# Fitting a nanobody to a DUF3224 protein

A binding site built mostly from β-strands poses a mixed chemical problem. Its aromatic and aliphatic side chains offer surface to bury, but the charges and backbone groups among them need new partners when they lose their water. Here the site belongs to a DUF3224 domain-containing protein from Kineosporia, and the binder is a nanobody.

Target sequence, possibly one domain of the protein: MTEIVADFQVTRWDAEPYAEQDTVMSQVVVEKTFTGAISGTSTARVLTAQAKTGQGYVASERFEGTIDGRSGTLVYQHGGIMDDGDGSTFGTIVPGSGTGDLADLRGTVSFWHDEKGATVTLKLS

Starting nanobody: QLQLVESGGGLVQAGGSMRLSCAASRNIRNYVFGWHRQAPGKQRELVAKIFRGSTAYADSVKGRFTISRDNTKNTVYLQMNSLKVEDTAVYYCAAVFPGFDLEYWGQGTQVTVSS

In silico complex, binder last:
Amino acid sequence: MTEIVADFQVTRWDAEPYAEQDTVMSQVVVEKTFTGAISGTSTARVLTAQAKTGQGYVASERFEGTIDGRSGTLVYQHGGIMDDGDGSTFGTIVPGSGTGDLADLRGTVSFWHDEKGATVTLKLS
Amino acid sequence: QLQLVESGGGLVQAGGSMRLSCAASRNIRNYVFGWHRQAPGKQRELVAKIFRGSTAYADSVKGRFTISRDNTKNTVYLQMNSLKVEDTAVYYCAAVFPGFDLEYWGQGTQVTVSS
């Protein structure tokens, strides 16, 4: 299993609510710029739900650029659920979604945020 | 629902000081908070981050800006000292749970530094 970690920054966050009753639901367009071992940009379509005590999101994200010097595009889908401070996440490269030098990539995708910045981790199988 | 409201912006002369506040609508203890800014015609850039007791700053503001938080008031602050004209921007508060890739943003507060 190969693990690749890179920094990113969110460069666009366009949210539009489509339901605002007790649970607020939004559609979000997110853009990111990646630097380091993963270099390029991505665009994600995100659906969010924010209830009074919990929240969740699902995202479908298309990357374009290089990963460890290999160029192409890649799609991964990810999300998270939080219930009263307890959270869980998932993230998976959509099998067969890669193009160019990324065509055969498989594995998981995860994200981390802290005071040092934002990182993405690919665990390739 | 986590909502973030920035306040404290305005007009200030170069060399002056200003304190921004970001009030959160719920407990912020486990969230990473950041201040970002966007000058006219430029992309939004990170200014400072705080996660629990740890902080980090962009090189352009080190030694001049201080991020802090008061968990009892669910509020995050940005103290800006020795302000420069290039600090002029809309300042945004953002929050994220560390393992989530879902950020919450405020609507921003304008800071204008005049020479």
């Amino acid at each position: 299993m190969t693990e690749i970690v890179a920094d990113f920054q969110v460069t666009r966050w366009d949210a539009e609510p489509y339901a605002e009753q007790d649970t607020v639901m939004s559609q979000v367009v997110v853009e990111k710029t990646f630097t380091g071992a993963i270099s390029g940009t991505s665009t994600a379509r995100v659906l969010t739900a924010q209830a009074k005590t919990g929240q969740g999101y699902v995202a479908s994200e298309r990357f374009e650029g290089t990963i460890d010097g290999r160029s192409g595009t890649l799609v991964y889908q990810h999300g998270g659920i939080m219930d009263d401070g307890d959270g869980s996440t998932f993230g998976t490269i959509v099998p067969g979604s890669g193009t160019g030098d990324l065509a055969d990539l498989r594995g998981t995708v995860s994200f981390w945020h802290d005071e040092k910045g934002a990182t993405v981790t690919l665990k390739l199988s | 629902q986590l909502q973030l409201v920035e306040s404290g912006g305005g007009l200030v002369q170069a060399g002056g000081s200003m304190r921004l506040s970001c009030a959160a609508s719920r407990n912020i203890r486990n969230y990473v908070f950041g201040w970002h800014r966007q000058a006219p015609g430029k992309q939004r850039e990170l200014v400072a981050k705080i996660f629990r007791g740890s902080t980090a700053y962009a090189d352009s503001v080190k030694g001049r800006f201080t991020i802090s938080r008061d968990n009892t008031k669910n509020t995050v602050y940005l103290q800006m000292n020795s302000l420069k004209v290039e600090d002029t921007a809309v300042y945004y508060c953002a929050a994220v749970f560390p393992g989530f890739d879902l950020e919450y943003w405020g609507q921003g507060t304008q800071v204008t530094v005049s020479s």

All structures and binding effects described here are predicted by computation, not measured in a laboratory. Numbering runs sequentially along each chain, without an antibody scheme. Each candidate is made from, and compared with, the baseline, the best design so far.

## P98E/D101R

P98E/D101R, in CDR3, gives a large predicted loss, and the model finds no reliable binding pose. In the baseline, binder P98 rests on target W112, while binder D101 forms a salt bridge with target K32 and hydrogen bonds with target Y57 and H113. Arginine would plausibly repel that lysine, though either mutation could be responsible.

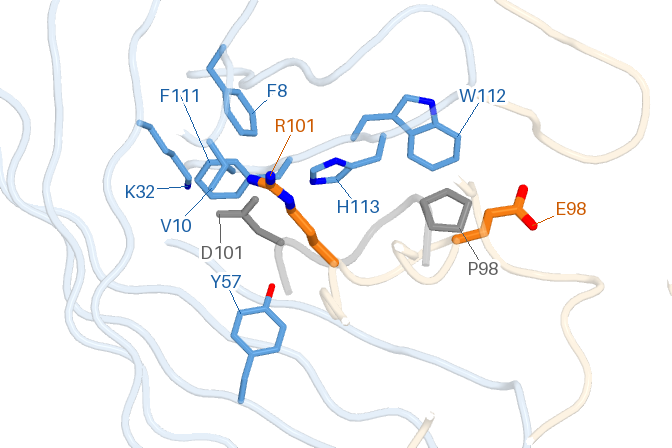
P98E/D101R laid onto the earlier pose, with old side chains gray, new ones orange, and target residues including K32, W112 and H113 blue. Only one of the repeated predictions is pictured each time, with dashes for its possible hydrogen bonds; a bond that most other predictions lack is treated as absent in the text.

## V96A/F100Y

With V96A/F100Y, predicted binding is essentially unchanged, so the baseline stays. Alanine still touches target H113. Tyrosine keeps the phenylalanine's packing against target Y57, G80, I81, M82 and T89, and adds hydrogen bonds to the target backbone at I81 and S88. These may only repay the cost of taking its hydroxyl out of water.

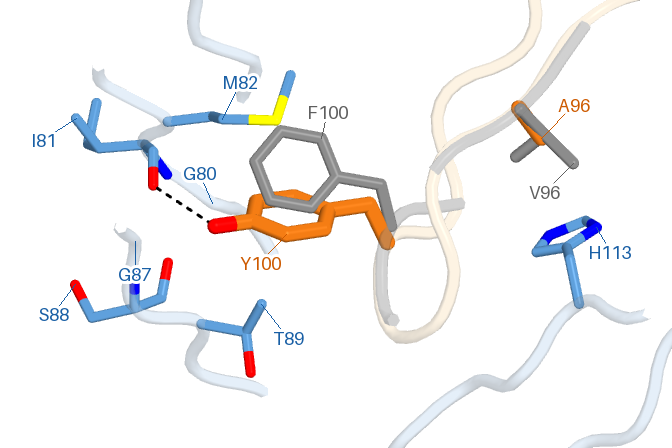
V96A/F100Y with target I81, M82, S88, T89 and H113.

## R26F/S54G/D101L

The predicted effect of R26F/S54G/D101L is strongly negative, leaving the pose uncertain. Phenylalanine cannot reproduce the arginine's hydrogen bond to the backbone of target K52, glycine has no side chain to offer target E115, and leucine cannot pair with the charge of target K32.

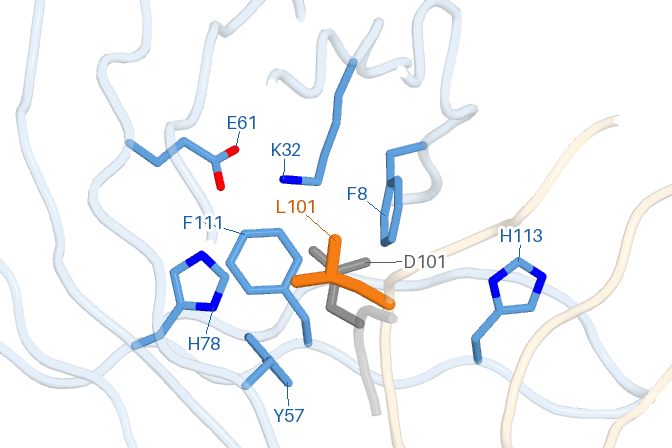
D101L among target K32, Y57, F111 and H113.

## F100L/D101M

The modelled interface deteriorates sharply with F100L/D101M, and no dependable pose emerges. Both replacements are hydrophobic, but they remove a broadly packed ring and the partner of target K32. Nonpolar bulk alone appears insufficient here.

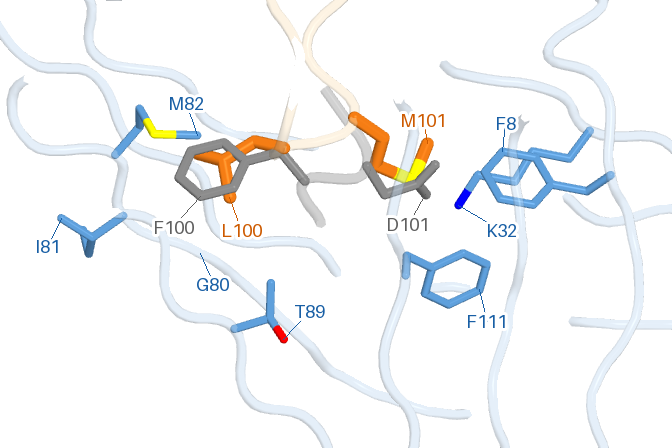
F100L/D101M with target K32, M82, T89 and F111.

## G99N

G99N brings a predicted gain and enters the baseline. The glycine only grazes target T89, F111 and W112, whereas asparagine lies against W112. The added packing is a likely cause, and replacing glycine may also restrain CDR3.

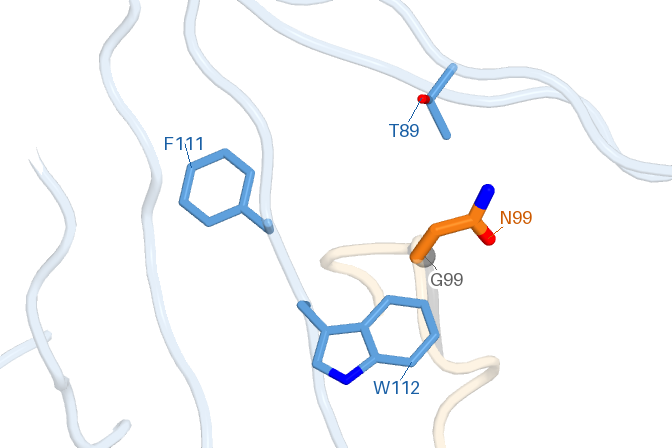
G99N beside target T89, F111 and W112.

## P98L

P98L causes a large predicted loss. Leucine retains both the packing on target W112 and a backbone hydrogen bond with target H113. However, hydrogen bonds disappear between binder K49 and target D114, and between binder D101 and target H113. Proline's rigid ring may hold the loop in a shape that supports other contacts.

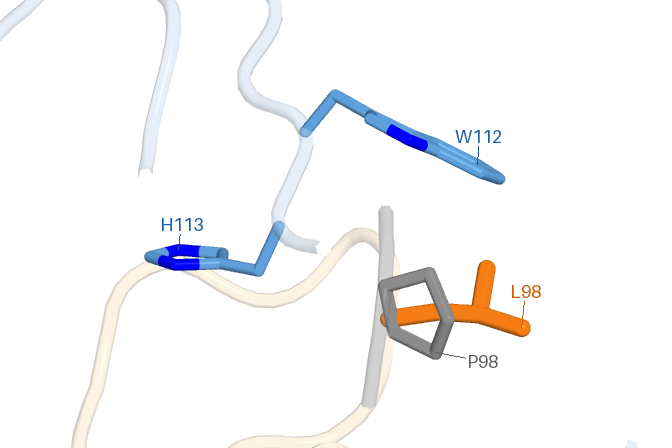
P98L beside target W112 and H113.

## A56H

The predicted effect of A56H is neutral, and it is not kept. This CDR2 alanine sits against target E115, which the larger histidine hardly meets. A hydrogen bond gained between binder Y104 and target Q50 brings no evident advantage.

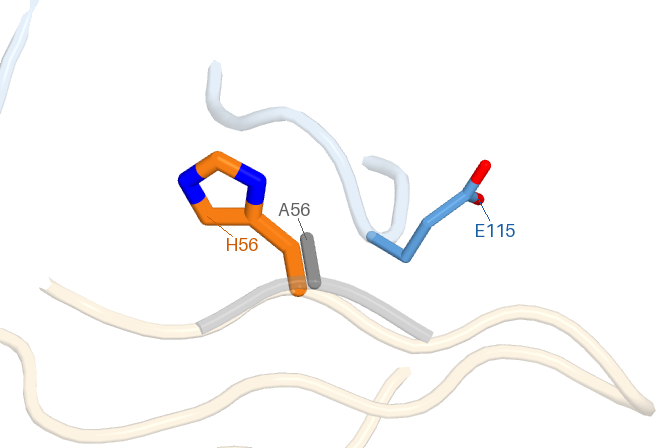
A56H near target E115.

## V32Y/S54R/F100I

A large predicted loss follows V32Y/S54R/F100I, with no trustworthy pose. In the baseline, binder V32 fits against target H113 and D114, and binder S54 against target E115. Tyrosine may crowd the valine's site, and branched isoleucine may cover less target surface than the phenylalanine ring.

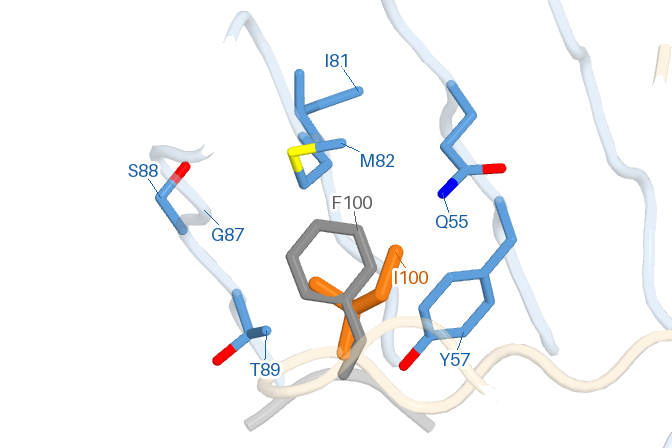
F100I among target Y57, I81, M82 and T89.

## S54K/E103F

The modelled interface improves with S54K/E103F, and both mutations are carried forward. Where glutamate touches only target W13, phenylalanine spans target V10, W13 and H113, a patch that seems suited to a ring. Lysine keeps the contact with target E115 and offers a complementary charge. Either could drive the gain, which comes despite lost hydrogen bonds to target K52, Q55 and H113.

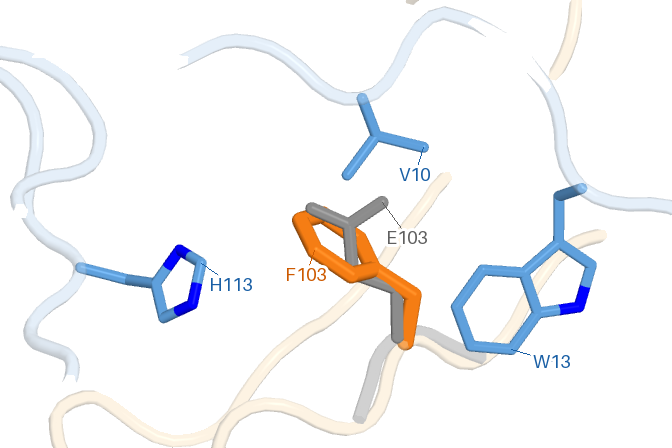
E103F with target V10, W13 and H113.

## R26K/V32I

R26K/V32I, in CDR1, leaves predicted binding about the same, and the baseline stands. Binder R26 by now forms a salt bridge with target D84, while lysine finds no lasting partner. Isoleucine, β-branched like valine, preserves the packing on target H113 and D114.

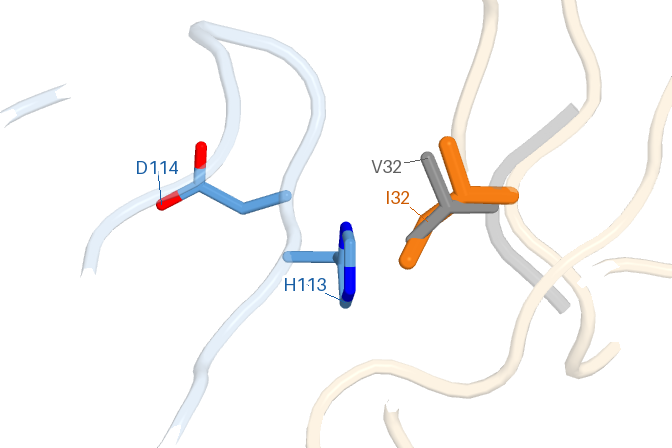
V32I beside target H113 and D114.

## F51Y/A56G/F97H

F51Y/A56G/F97H has a positive predicted effect and becomes the baseline. Local contacts change little: binder Y51 meets target D114 and E115, binder G56 skims E115, and binder H97 rests on target M82. Elsewhere, binder L46 gains a backbone hydrogen bond to target Q9 and binder L102 reaches target T48, while binder K49 loses hydrogen bonds. These exchanges do not clearly explain the gain.

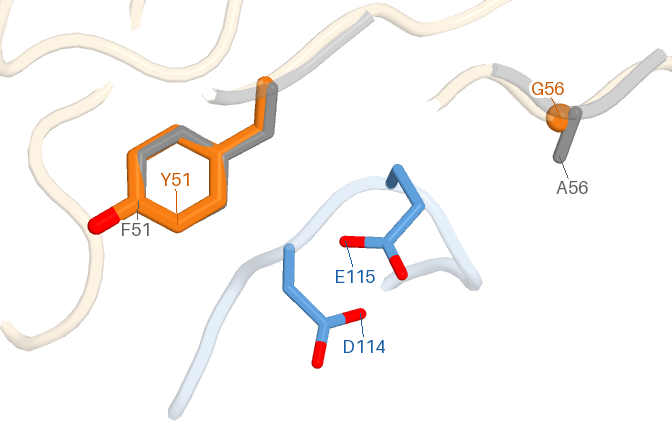
F51Y/A56G near target D114 and E115.

## Y51T/F100P/D101E

With Y51T/F100P/D101E, the modelled interface deteriorates greatly and the pose shifts. Threonine loses hold of target D114 and E115, and proline keeps only target T89 from the ring's broad footprint. Glutamate preserves the salt bridge to target K32 but not the hydrogen bond to target H113. Keeping the charge is not enough in this combination.

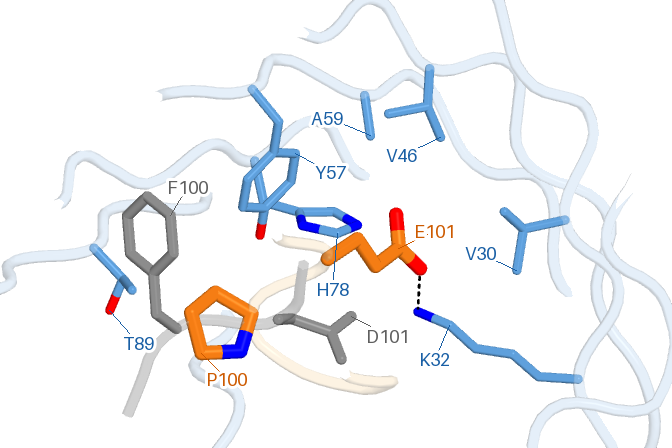
F100P/D101E with target K32, Y57 and T89.

## N99D

N99D makes no appreciable predicted difference, so asparagine stays. Aspartate lies on target W112 as the amide does, suggesting that shape matters more than charge at this position.

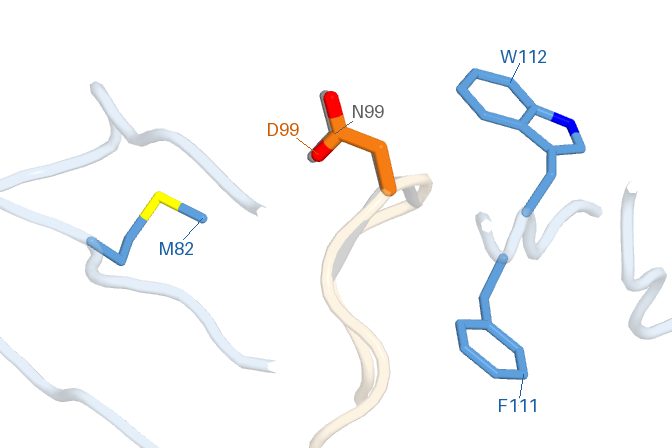
N99D near target M82, F111 and W112.

## V32L/D101I

V32L/D101I produces a large predicted loss, and the nanobody cannot be placed with confidence. Leucine changes the branching beside target H113 and D114, while isoleucine removes the carboxylate that serves target K32 and H113. Earlier candidates make the aspartate the likelier cause, without isolating it.

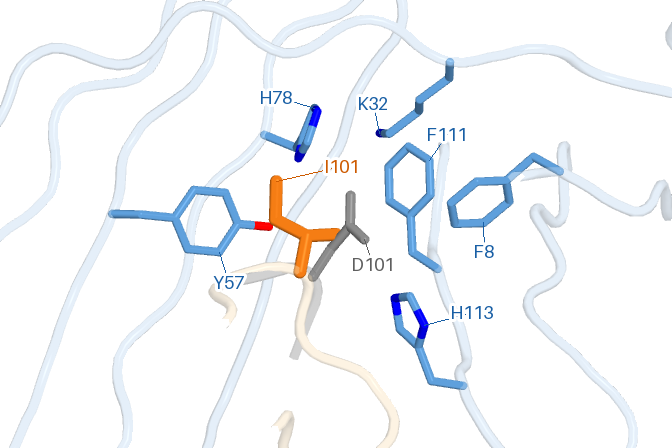
D101I among target K32, Y57, F111 and H113.

## Y51F/F100I/F103E

For Y51F/F100I/F103E, the predicted effect is negative. Binder F51 keeps the tyrosine's contacts, but isoleucine gives up target Q55, G80 and I81, and glutamate gives up target V10 and H113. Reduced packing at the two CDR3 positions is a reasonable explanation.

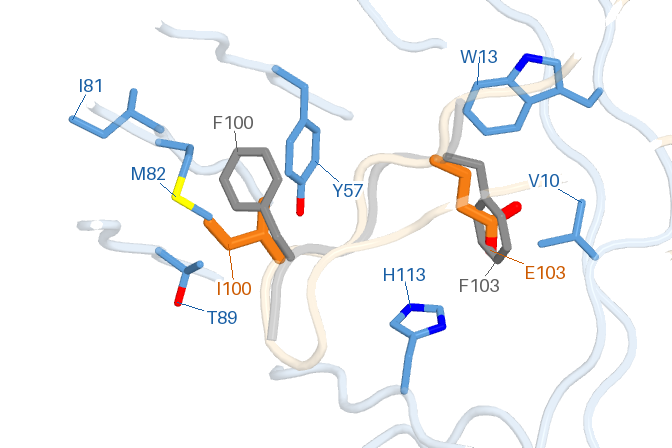
F100I/F103E with target V10, W13, Y57, M82 and H113.

## K54H/G56Y

K54H/G56Y leads to a large predicted loss. Histidine still contacts target E115, and tyrosine, like glycine, scarcely does. Binder L46 loses its hydrogen bond to target Q9, and binder K49 its packing on target G117. Losing a positive charge or glycine's flexibility may matter, but the contacts leave the size of the effect unexplained.

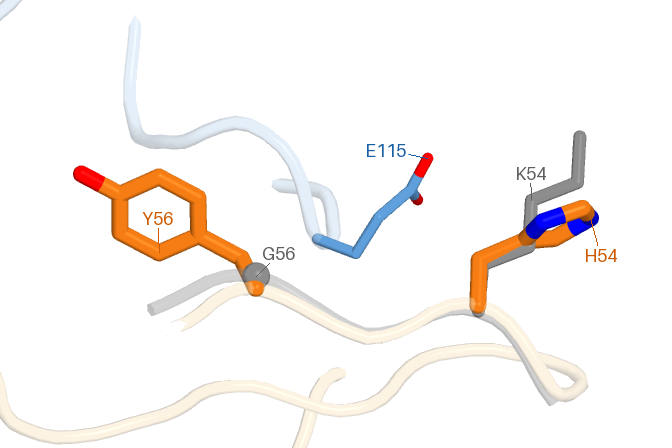
K54H/G56Y near target E115.

## K54R/F103Y

Predicted binding holds level with K54R/F103Y, and neither mutation is adopted. Both retain the earlier packing, with arginine adding a salt bridge to target E115 and tyrosine a hydrogen bond to target H113. Competition from water may again offset the new polar contacts.

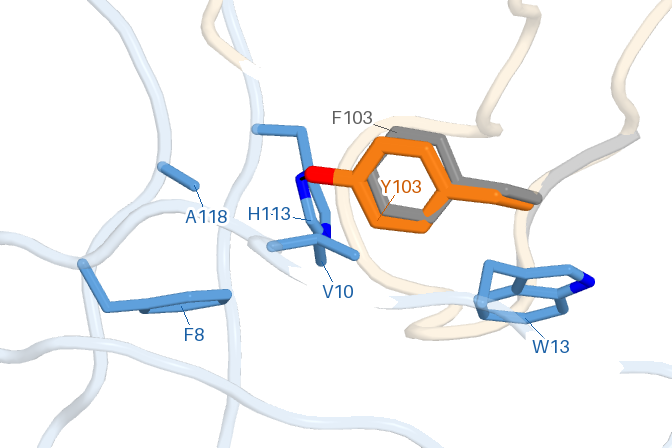
F103Y with target V10, W13 and H113.

## V32Y/T55N

The predicted effect of V32Y/T55N is strongly negative. In a shifted pose, tyrosine meets target Q9, V10 and W13 instead of H113 and D114, and asparagine loses threonine's faint contact with target E115. Framework hydrogen bonds from binder R44 and L46 to target T11 and Q9 disappear. The ring is probably too large for the valine's place.

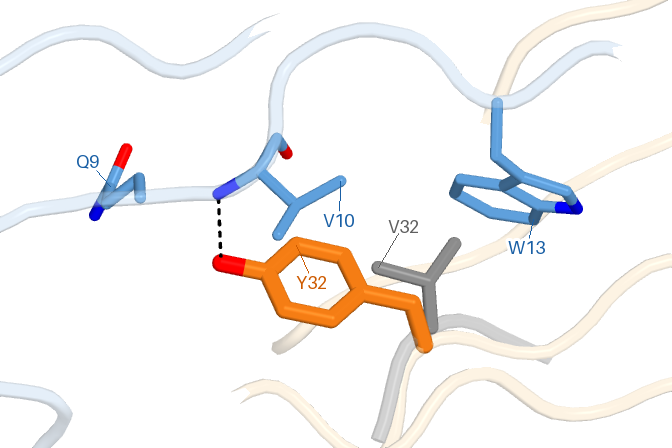
V32Y with target Q9, V10 and W13, the old binder laid onto the new pose.

## The resulting design

The best design combines F51Y/S54K/A56G/F97H/G99N/E103F. It shows a large predicted gain over the start, and its interface is modelled with confidence.

Final nanobody: QLQLVESGGGLVQAGGSMRLSCAASRNIRNYVFGWHRQAPGKQRELVAKIYRGKTGYADSVKGRFTISRDNTKNTVYLQMNSLKVEDTAVYYCAAVHPNFDLFYWGQGTQVTVSS

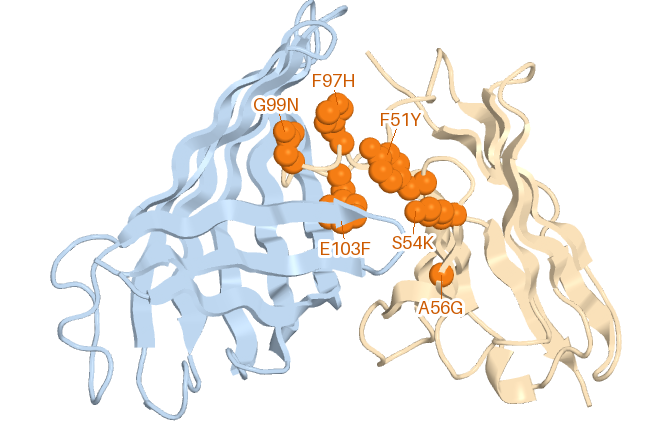
The whole final complex, with the target pale blue, the binder pale orange, and side chains that differ from the start as orange spheres.

## What this target wants from a binder

The predictions favor an interface centered on CDR3. They prefer proline at binder position 98 and asparagine or aspartate at 99, both against target W112. Phenylalanine or tyrosine suits binder position 100, on the patch around target Y57 and M82, and position 103, across target V10, W13 and H113. Between these rings, binder D101 pairs with target K32. Every candidate that replaces it shows a large predicted loss, although each also carries other mutations.

Outside CDR3, the predictions favor valine or isoleucine at binder position 32 and, near target E115, an aromatic ring at binder position 51 and lysine or arginine at 54. These preferences also rest on combined mutations. The predictions argue against tyrosine at binder position 32, the K54H/G56Y pairing, and giving up the proline, the aspartate or its nearby rings in CDR3. Extra hydrogen bonds or salt bridges at sites that already pack well bring no clear predicted benefit.